# Shaping a Nanobody Against Thioredoxin

An exposed tryptophan, just ahead of the Cys-Gly-Pro-Cys motif, was the most distinctive residue of the site on this target, a thioredoxin from Bacteroidota. The binder was a nanobody.

Target sequence: METFDDIIKGDKPVLVDFFATWCGPCKVLSPTVEALGKELAGQVRVLKIDVDKNEALARQLRIQSVPTLIIFKKGEIVWRSSGVMDYGSLLQKVQSYID

Starting binder: QVQLVESGGALVQPGGSLRLSCAASGFTSGKYAFRWYRQAPGKEREWVAGIDWDESSTSYEDSVEGRFTISRDDARNTVYLQMNSLKPEDTAVYYCTKAEYVLSGFRFKDYWGQGTQVTVSS

The predicted pose of the binder on its target:
Amino acid sequence: METFDDIIKGDKPVLVDFFATWCGPCKVLSPTVEALGKELAGQVRVLKIDVDKNEALARQLRIQSVPTLIIFKKGEIVWRSSGVMDYGSLLQKVQSYID
Amino acid sequence: QVQLVESGGALVQPGGSLRLSCAASGFTSGKYAFRWYRQAPGKEREWVAGIDWDESSTSYEDSVEGRFTISRDDARNTVYLQMNSLKPEDTAVYYCTKAEYVLSGFRFKDYWGQGTQVTVSS
């Protein structure tokens, strides 16, 4: 079974969407992240992580708000943002980390 | 001083019902989401249910969906957890906590009450 640590240490950038199921703004962001994942298929890996069901990981990464987006590259956080973000801005940011 | 006070826990038989309350005080005016968590002896704390600041969205952990209902009364600054069809597995201390609506999202604050004990046993 592939762990979170295995995924973020892979060859592709990993965009992680930390969310909660009761969170309205998280539901607004979700289609944006989904569409970005389809647009950049093969170049970025996209994960969605429910902070309530993954409390230990959320604490380890100091997730203090939802939604929170994190980009990992070779296991390291290279970018982090809280709150809803529009498709164009997110796409531009993620593309800046693709080689 | 910020306080969250859980109440309503009791000893009940399997199949029974309880209503838990979470009274919030000392919070500034704002929009708050609330969550219920529970912790059984020797286990890690687990999320149970959550409710958005405007009641537009509720969500539940898989094992309680259909049996538990989260609701809120903003006039009384109180959140409820209606628990039906209780099972021995539901035995735990139940805690509520809040998240504040800010900047297109929610910020978590580390406010926890003392909890309320629910025991489901024959």

All structures and all changes in binding described here were computed, and none was checked by experiment.

In the starting model, the binder's three variable loops, CDR1, CDR2 and CDR3, gathered around target Trp22. CDR3 also ran along the target backbone from Gln64 to Val66, while the framework faced target Asp52, Lys53 and Glu55. Each round made one or more swaps in the baseline, meaning the best design so far.

## 1. Arg35His

Binder Arg35, in CDR1, lay against target Trp22 and formed a salt bridge with target Asp52. When Arg35His was made, predicted binding went down sharply, and the swap was dropped.

The variant could not be placed on the target with confidence. Histidine is shorter and mostly uncharged, so it probably could not replace the salt bridge.

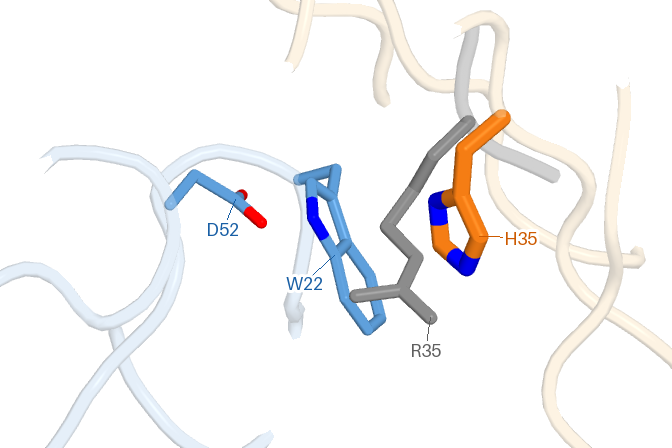
Arg35His beside target Trp22 and Asp52, with the old side chain gray, the new one orange and target residues blue. Each close-up shows one of several predicted models, with close polar atoms joined by dashes; some don't hold up in repeat predictions, and the text doesn't count them.

## 2. Phe106Asp

In CDR3, binder Phe106 covered target Trp22, Cys23 and Pro25, and its backbone hydrogen-bonded to that of target Val66. For Phe106Asp, the computed verdict was strongly unfavorable, and the baseline stood.

No reliable binding geometry emerged. Pressing a carboxylate onto this largely nonpolar patch would likely strip it of water with little in return.

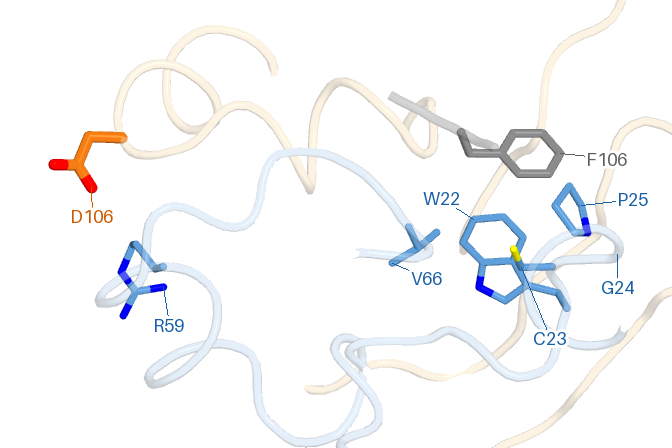
Phe106Asp laid onto the earlier design's pose, near target Trp22, Cys23, Pro25 and Val66.

## 3. Ser59Tyr and Tyr101Met

Binder Ser59, in CDR2, touched and hydrogen-bonded to target Thr21, while Tyr101 in CDR3 rested on target Pro25. With Ser59Tyr and Tyr101Met, the binder was predicted to hold the target less firmly. Neither was kept.

Tyr59 touched target Thr21 and Trp22 and bonded to the Thr21 backbone, but Met101 found no steady partner. Binder Asp52 and Ser57 lost contacts, although Ala99 and Phe108 gained some. Either crowding in CDR2 or the lost proline contact could have been responsible.

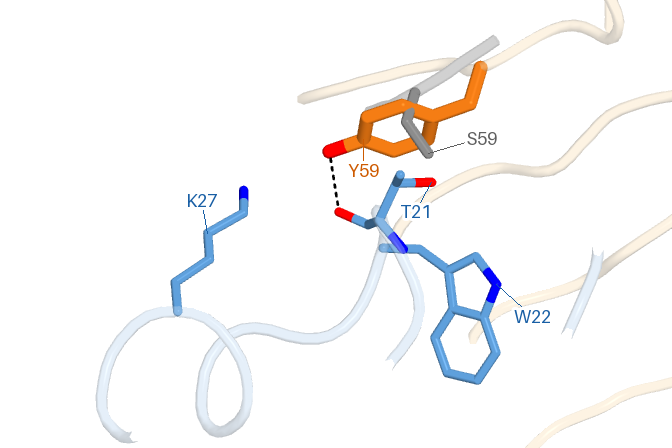
Ser59Tyr with target Thr21, Trp22 and Lys27.

## 4. Ser104Trp

Binder Ser104, in CDR3, sat against target Val84. When Ser104Trp was introduced, predicted binding stayed about level, so serine remained.

The tryptophan touched target Gly83 and Val84, and a backbone hydrogen bond formed with Val84. These added contacts brought no evident benefit.

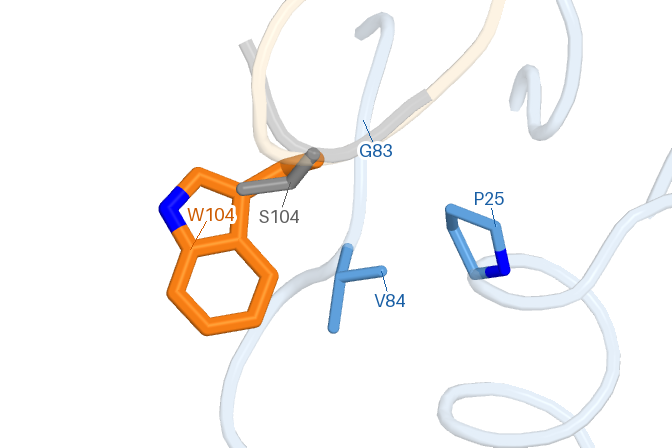
Ser104Trp with target Pro25, Gly83 and Val84.

## 5. Ala33Ser

Binder Ala33, in CDR1, was tucked against target Trp22. The predicted verdict on Ala33Ser was unfavorable, and alanine stayed.

Serine still touched Trp22, but binder Ser57 no longer did. A hydroxyl may have suited this spot beside the ring less well than a plain methyl group.

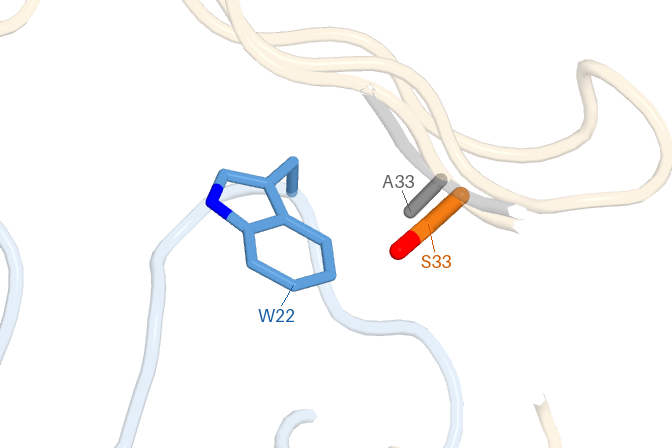
Ala33Ser with target Trp22.

## 6. Phe106Leu

The ring of binder Phe106 spanned target Trp22, Cys23 and Pro25. With Phe106Leu, the modelled binder held the target less firmly, and the swap was set aside.

Leucine retained Trp22, Cys23 and the backbone bond to target Val66, but missed Pro25. Binder Trp47 also lost target Lys53, and binder Phe108 lost target Val51. Being nonpolar was apparently not enough without the breadth of a ring.

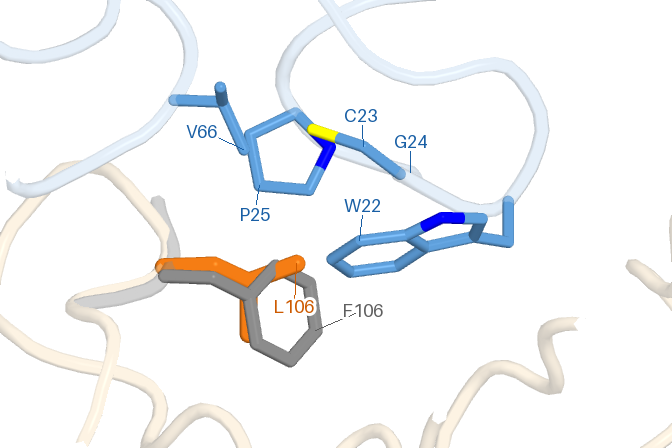
Phe106Leu with target Trp22, Cys23, Pro25 and Val66.

## 7. Ser59Leu

Binder Ser59 offered target Thr21 both close contact and a hydrogen bond. When Ser59Leu was made alone, predicted binding fell steeply, and the baseline was unchanged.

The complex was too uncertain for its contacts to be read. Leucine adds bulk and has no hydroxyl, whereas the larger tyrosine in round 3 had still bonded to Thr21. This suggested that hydrogen bonding mattered here.

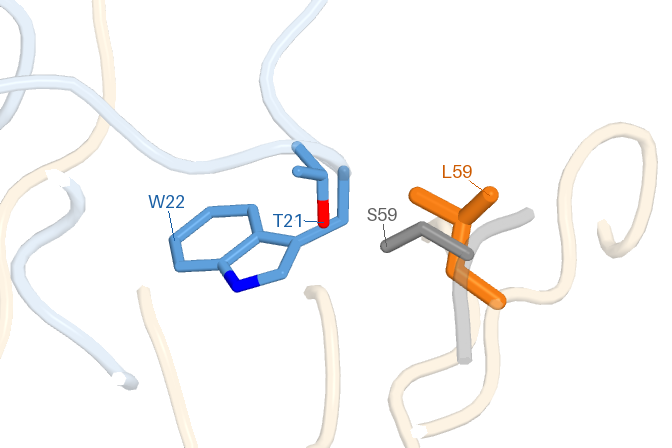
Ser59Leu with target Thr21 and Trp22.

## 8. Phe106Tyr

Phe106Tyr added a hydroxyl to the binder ring lying over target Trp22, Cys23 and Pro25. The computed verdict was favorable, and this variant became the baseline.

Tyrosine preserved those contacts and the backbone bond to target Val66. The ring presumably maintained the fit while presenting a more polar edge to water, but the contacts alone did not explain the gain.

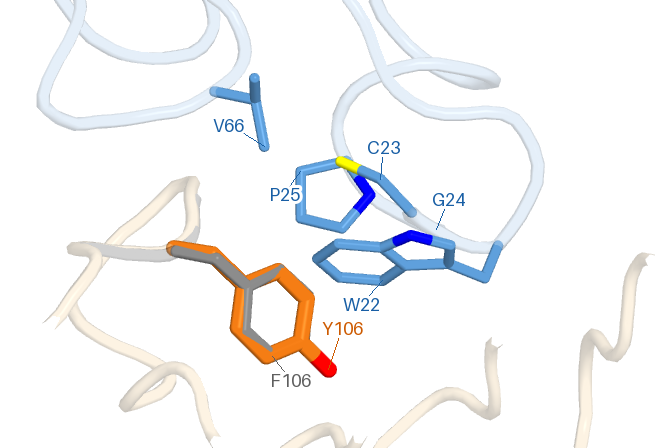
Phe106Tyr with target Trp22, Cys23, Pro25 and Val66.

## 9. Ala33Trp and Arg35His

Binder Ala33 and Arg35 both bordered target Trp22, and the arginine also paired with target Asp52. With Ala33Trp and Arg35His, the binder was expected to hold the target far less firmly. Both were discarded.

The new residues each touched Trp22, but the salt bridge was gone, as were CDR2 hydrogen bonds to the target backbone and binder Trp47's contact with target Lys53. Arg35His had been very costly alone, so the tryptophan's share remained unclear.

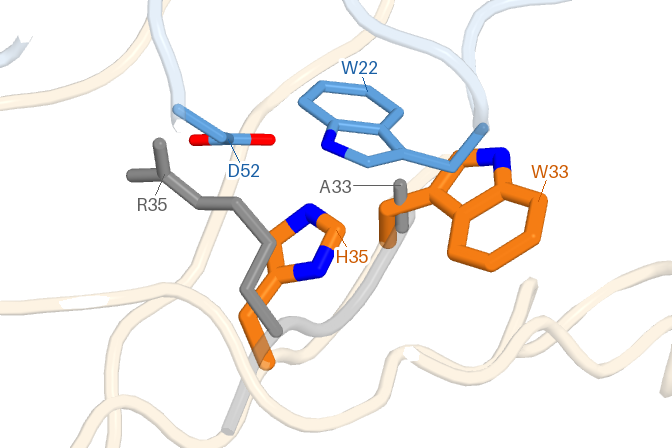
Ala33Trp and Arg35His with target Trp22 and Asp52.

## 10. Arg107Lys

Binder Arg107, in CDR3, only grazed target Gln64 and Ser65. After Arg107Lys, predicted binding stayed essentially put, and arginine was retained.

Lysine brushed the same residues. Exchanging positive side chains at such a marginal contact probably altered little.

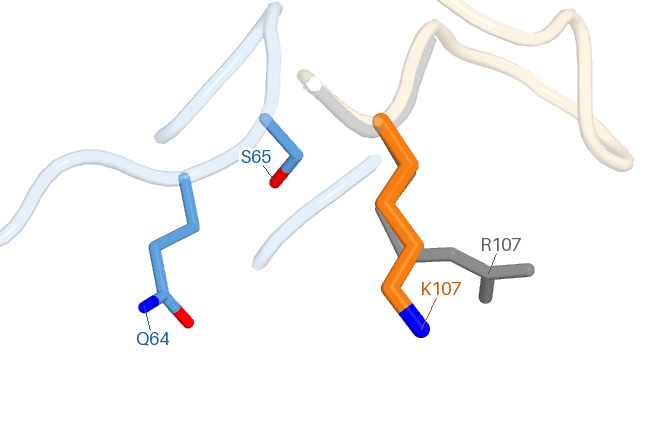
Arg107Lys with target Gln64 and Ser65.

## 11. Ser57Ile

In the current baseline, binder Ser57 of CDR2 touched target Trp22 and hydrogen-bonded to target Lys27 and the Thr21 backbone. For Ser57Ile, the predicted verdict was favorable, and the swap was carried forward.

Isoleucine gave up those bonds and leaned on Trp22 and Lys27. Binder Asp52 also lost its bond to the target Gly24 backbone. Nonpolar contact with the ring and the lysine's carbon chain plausibly outweighed hydrogen bonds that water could replace.

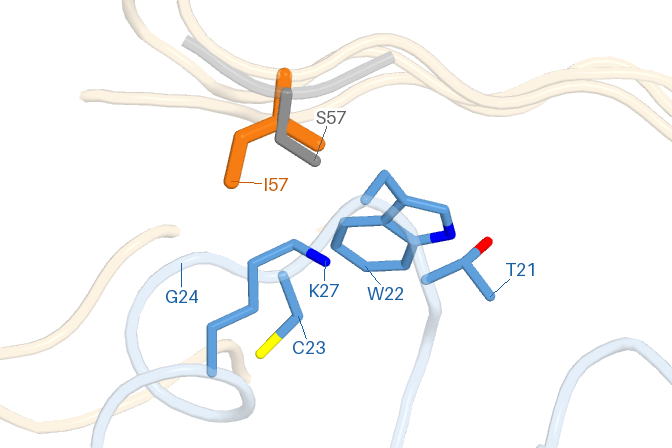
Ser57Ile with target Thr21, Trp22, Gly24 and Lys27.

## 12. Tyr101Trp and Arg107Gly

Binder Tyr101 lay on target Pro25, and binder Arg107 skimmed target Gln64 and Ser65. With Tyr101Trp and Arg107Gly, the modelled binder held the target less firmly, so the baseline stood.

Both positions kept their contacts, but binder Phe108 lost target Trp22 and Val51 while gaining Ile63. The larger ring or the more flexible glycine may have shifted CDR3, though their effects could not be separated.

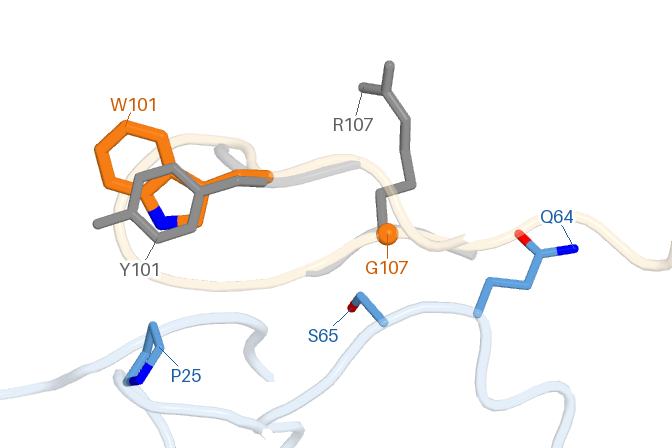
Tyr101Trp and Arg107Gly with target Pro25, Gln64 and Ser65.

## 13. Gly105Met and Lys109Asp

In CDR3, binder Gly105 lightly brushed target Pro25, Val66 and Pro67, while binder Lys109 had no lasting target contact. When Gly105Met and Lys109Asp were made together, predicted binding went up, and both entered the baseline.

Methionine reached target Ser82 and Gly83, whereas aspartate found no steady partner. The added packing was a plausible cause, but the charge reversal could also have contributed, and neither swap was tried alone.

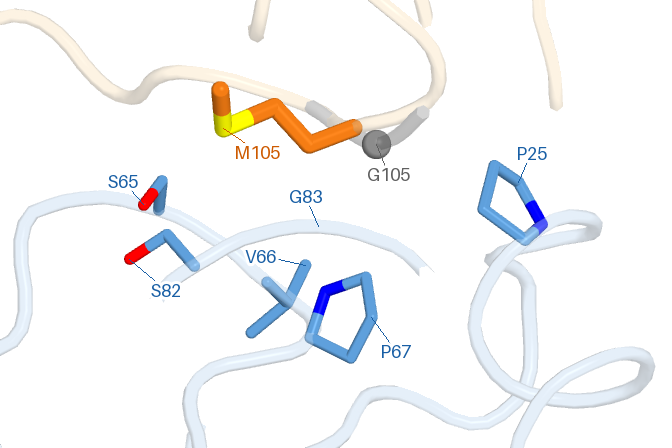
Gly105Met with target Pro25, Val66, Pro67, Ser82 and Gly83.

## 14. Ser104Leu

Binder Ser104 now made only glancing contact with target Pro25, Pro67, Gly83 and Val84. The computed verdict on Ser104Leu was neutral, and it was not adopted.

Leucine settled against Val84. As with tryptophan earlier, extra bulk seemed to be tolerated here without being useful.

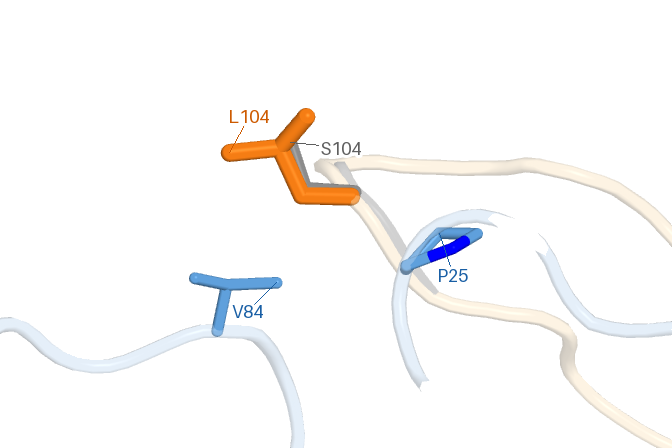
Ser104Leu with target Pro25 and Val84.

## 15. Glu100Gln

Binder Glu100 belonged to CDR3 but made no consistent contact with the target. With Glu100Gln, the binder was predicted to hold on about as firmly, and glutamate stayed.

Glutamine did not engage the target either, which probably explained why removing the charge mattered little.

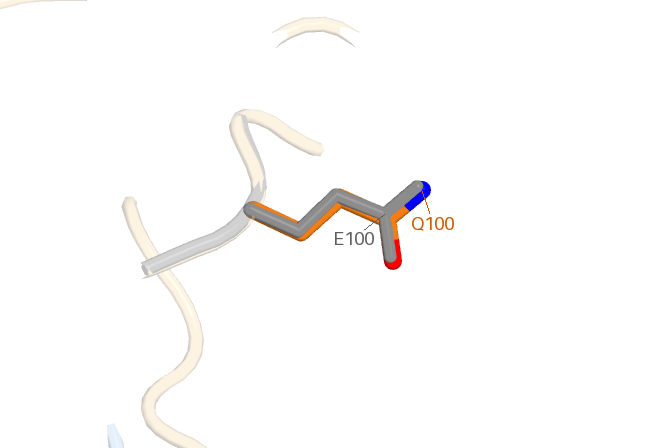
Glu100Gln, with no target residue close enough to be drawn.

## 16. Ser59Phe and Tyr106Asn

Binder Ser59 bonded to target Thr21, and binder Tyr106 covered target Trp22, Cys23 and Pro25. When Ser59Phe and Tyr106Asn were combined, predicted binding dropped greatly, and both were rejected.

No dependable model of the complex resulted. The pair removed a hydroxyl at one position and a ring at the other, and earlier rounds suggested that either loss could hurt.

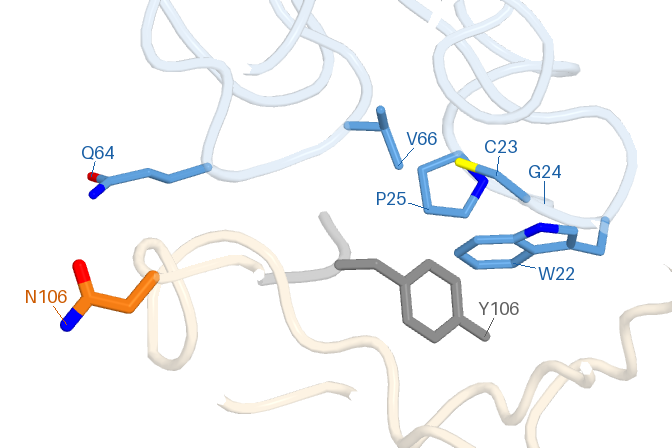
Tyr106Asn laid onto the earlier design's pose, near target Trp22, Cys23, Pro25 and Val66.

## 17. Phe34Trp

Binder Phe34, in CDR1, had no steady contact with the target. For Phe34Trp, the predicted verdict was neutral, leaving the baseline as it was.

Tryptophan also stayed off the target, although binder Tyr37 gained a contact with target Glu55. This side chain likely pointed into the nanobody's own core.

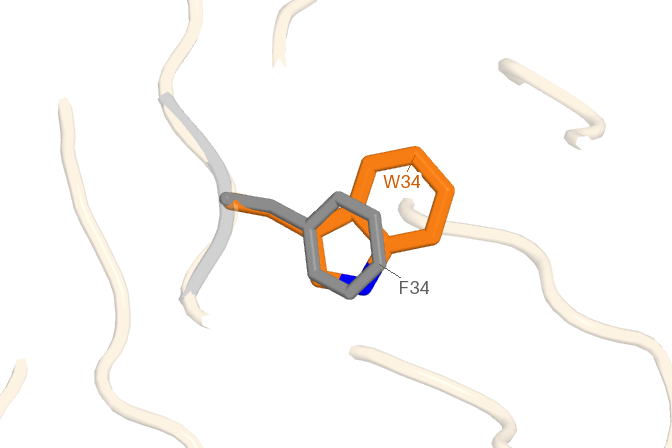
Phe34Trp, with no target residue near enough to show.

## 18. Ala99Tyr

Binder Ala99, in CDR3, scarcely reached target Trp22. With Ala99Tyr, the modelled binder held the target much less firmly, and alanine was kept.

Tyrosine pressed against Trp22, while binder Phe108 lost that contact and picked up target Ile63. The new ring appeared to displace one that was already well placed, echoing the shift in round 12.

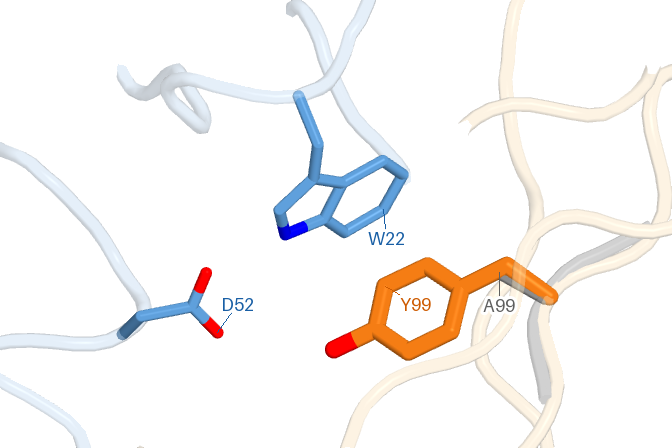
Ala99Tyr with target Trp22 and Asp52.

## The resulting design

The best design was the baseline from round 13, carrying Ser57Ile, Gly105Met, Phe106Tyr and Lys109Asp. It was predicted to bind far better than the starting binder, and its interface was modelled with confidence.

Final binder: QVQLVESGGALVQPGGSLRLSCAASGFTSGKYAFRWYRQAPGKEREWVAGIDWDESITSYEDSVEGRFTISRDDARNTVYLQMNSLKPEDTAVYYCTKAEYVLSMYRFDDYWGQGTQVTVSS

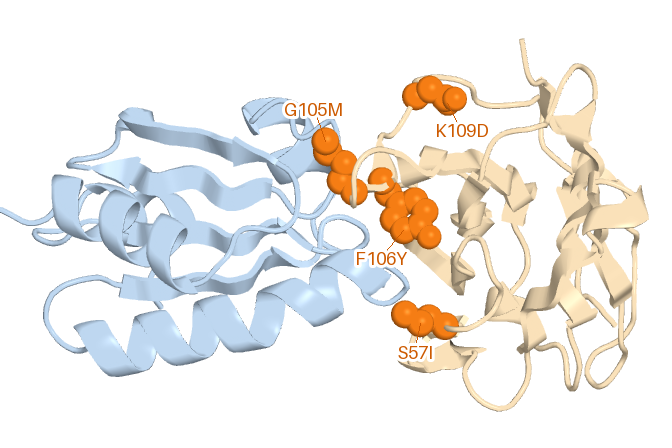
The whole final complex, with the target pale blue, the binder pale orange and side chains that differ from the start as orange spheres.

## What this target wanted from a binder

The predictions favored a close fit around target Trp22. Binder position 106 did best with an aromatic ring that also reached target Cys23 and Pro25, with tyrosine ahead of phenylalanine. Binder Phe108 met Trp22 too, and the backbones at 106 and 108 bonded to target Val66 and Gln64, respectively. Alanine suited binder positions 33 and 99, and nonpolar isoleucine suited 57.

The favored polar contacts were binder Arg35 with target Asp52 and binder Ser59 with target Thr21. Binder Met105 and Asp109 helped as a pair, and Tyr101 remained on target Pro25. Framework Tyr37, Arg45 and Trp47 contacted the target's charged patch but were never varied. Single swaps at binder positions 34, 100, 104 and 107 made little difference.

The predictions argued against removing the ring at binder position 106, the salt bridge at 35 or the hydroxyl at 59, and against adding polarity at 33 or bulk at 99. A new contact with target Trp22 was no guarantee of better predicted binding, especially when binder Phe108 lost its own.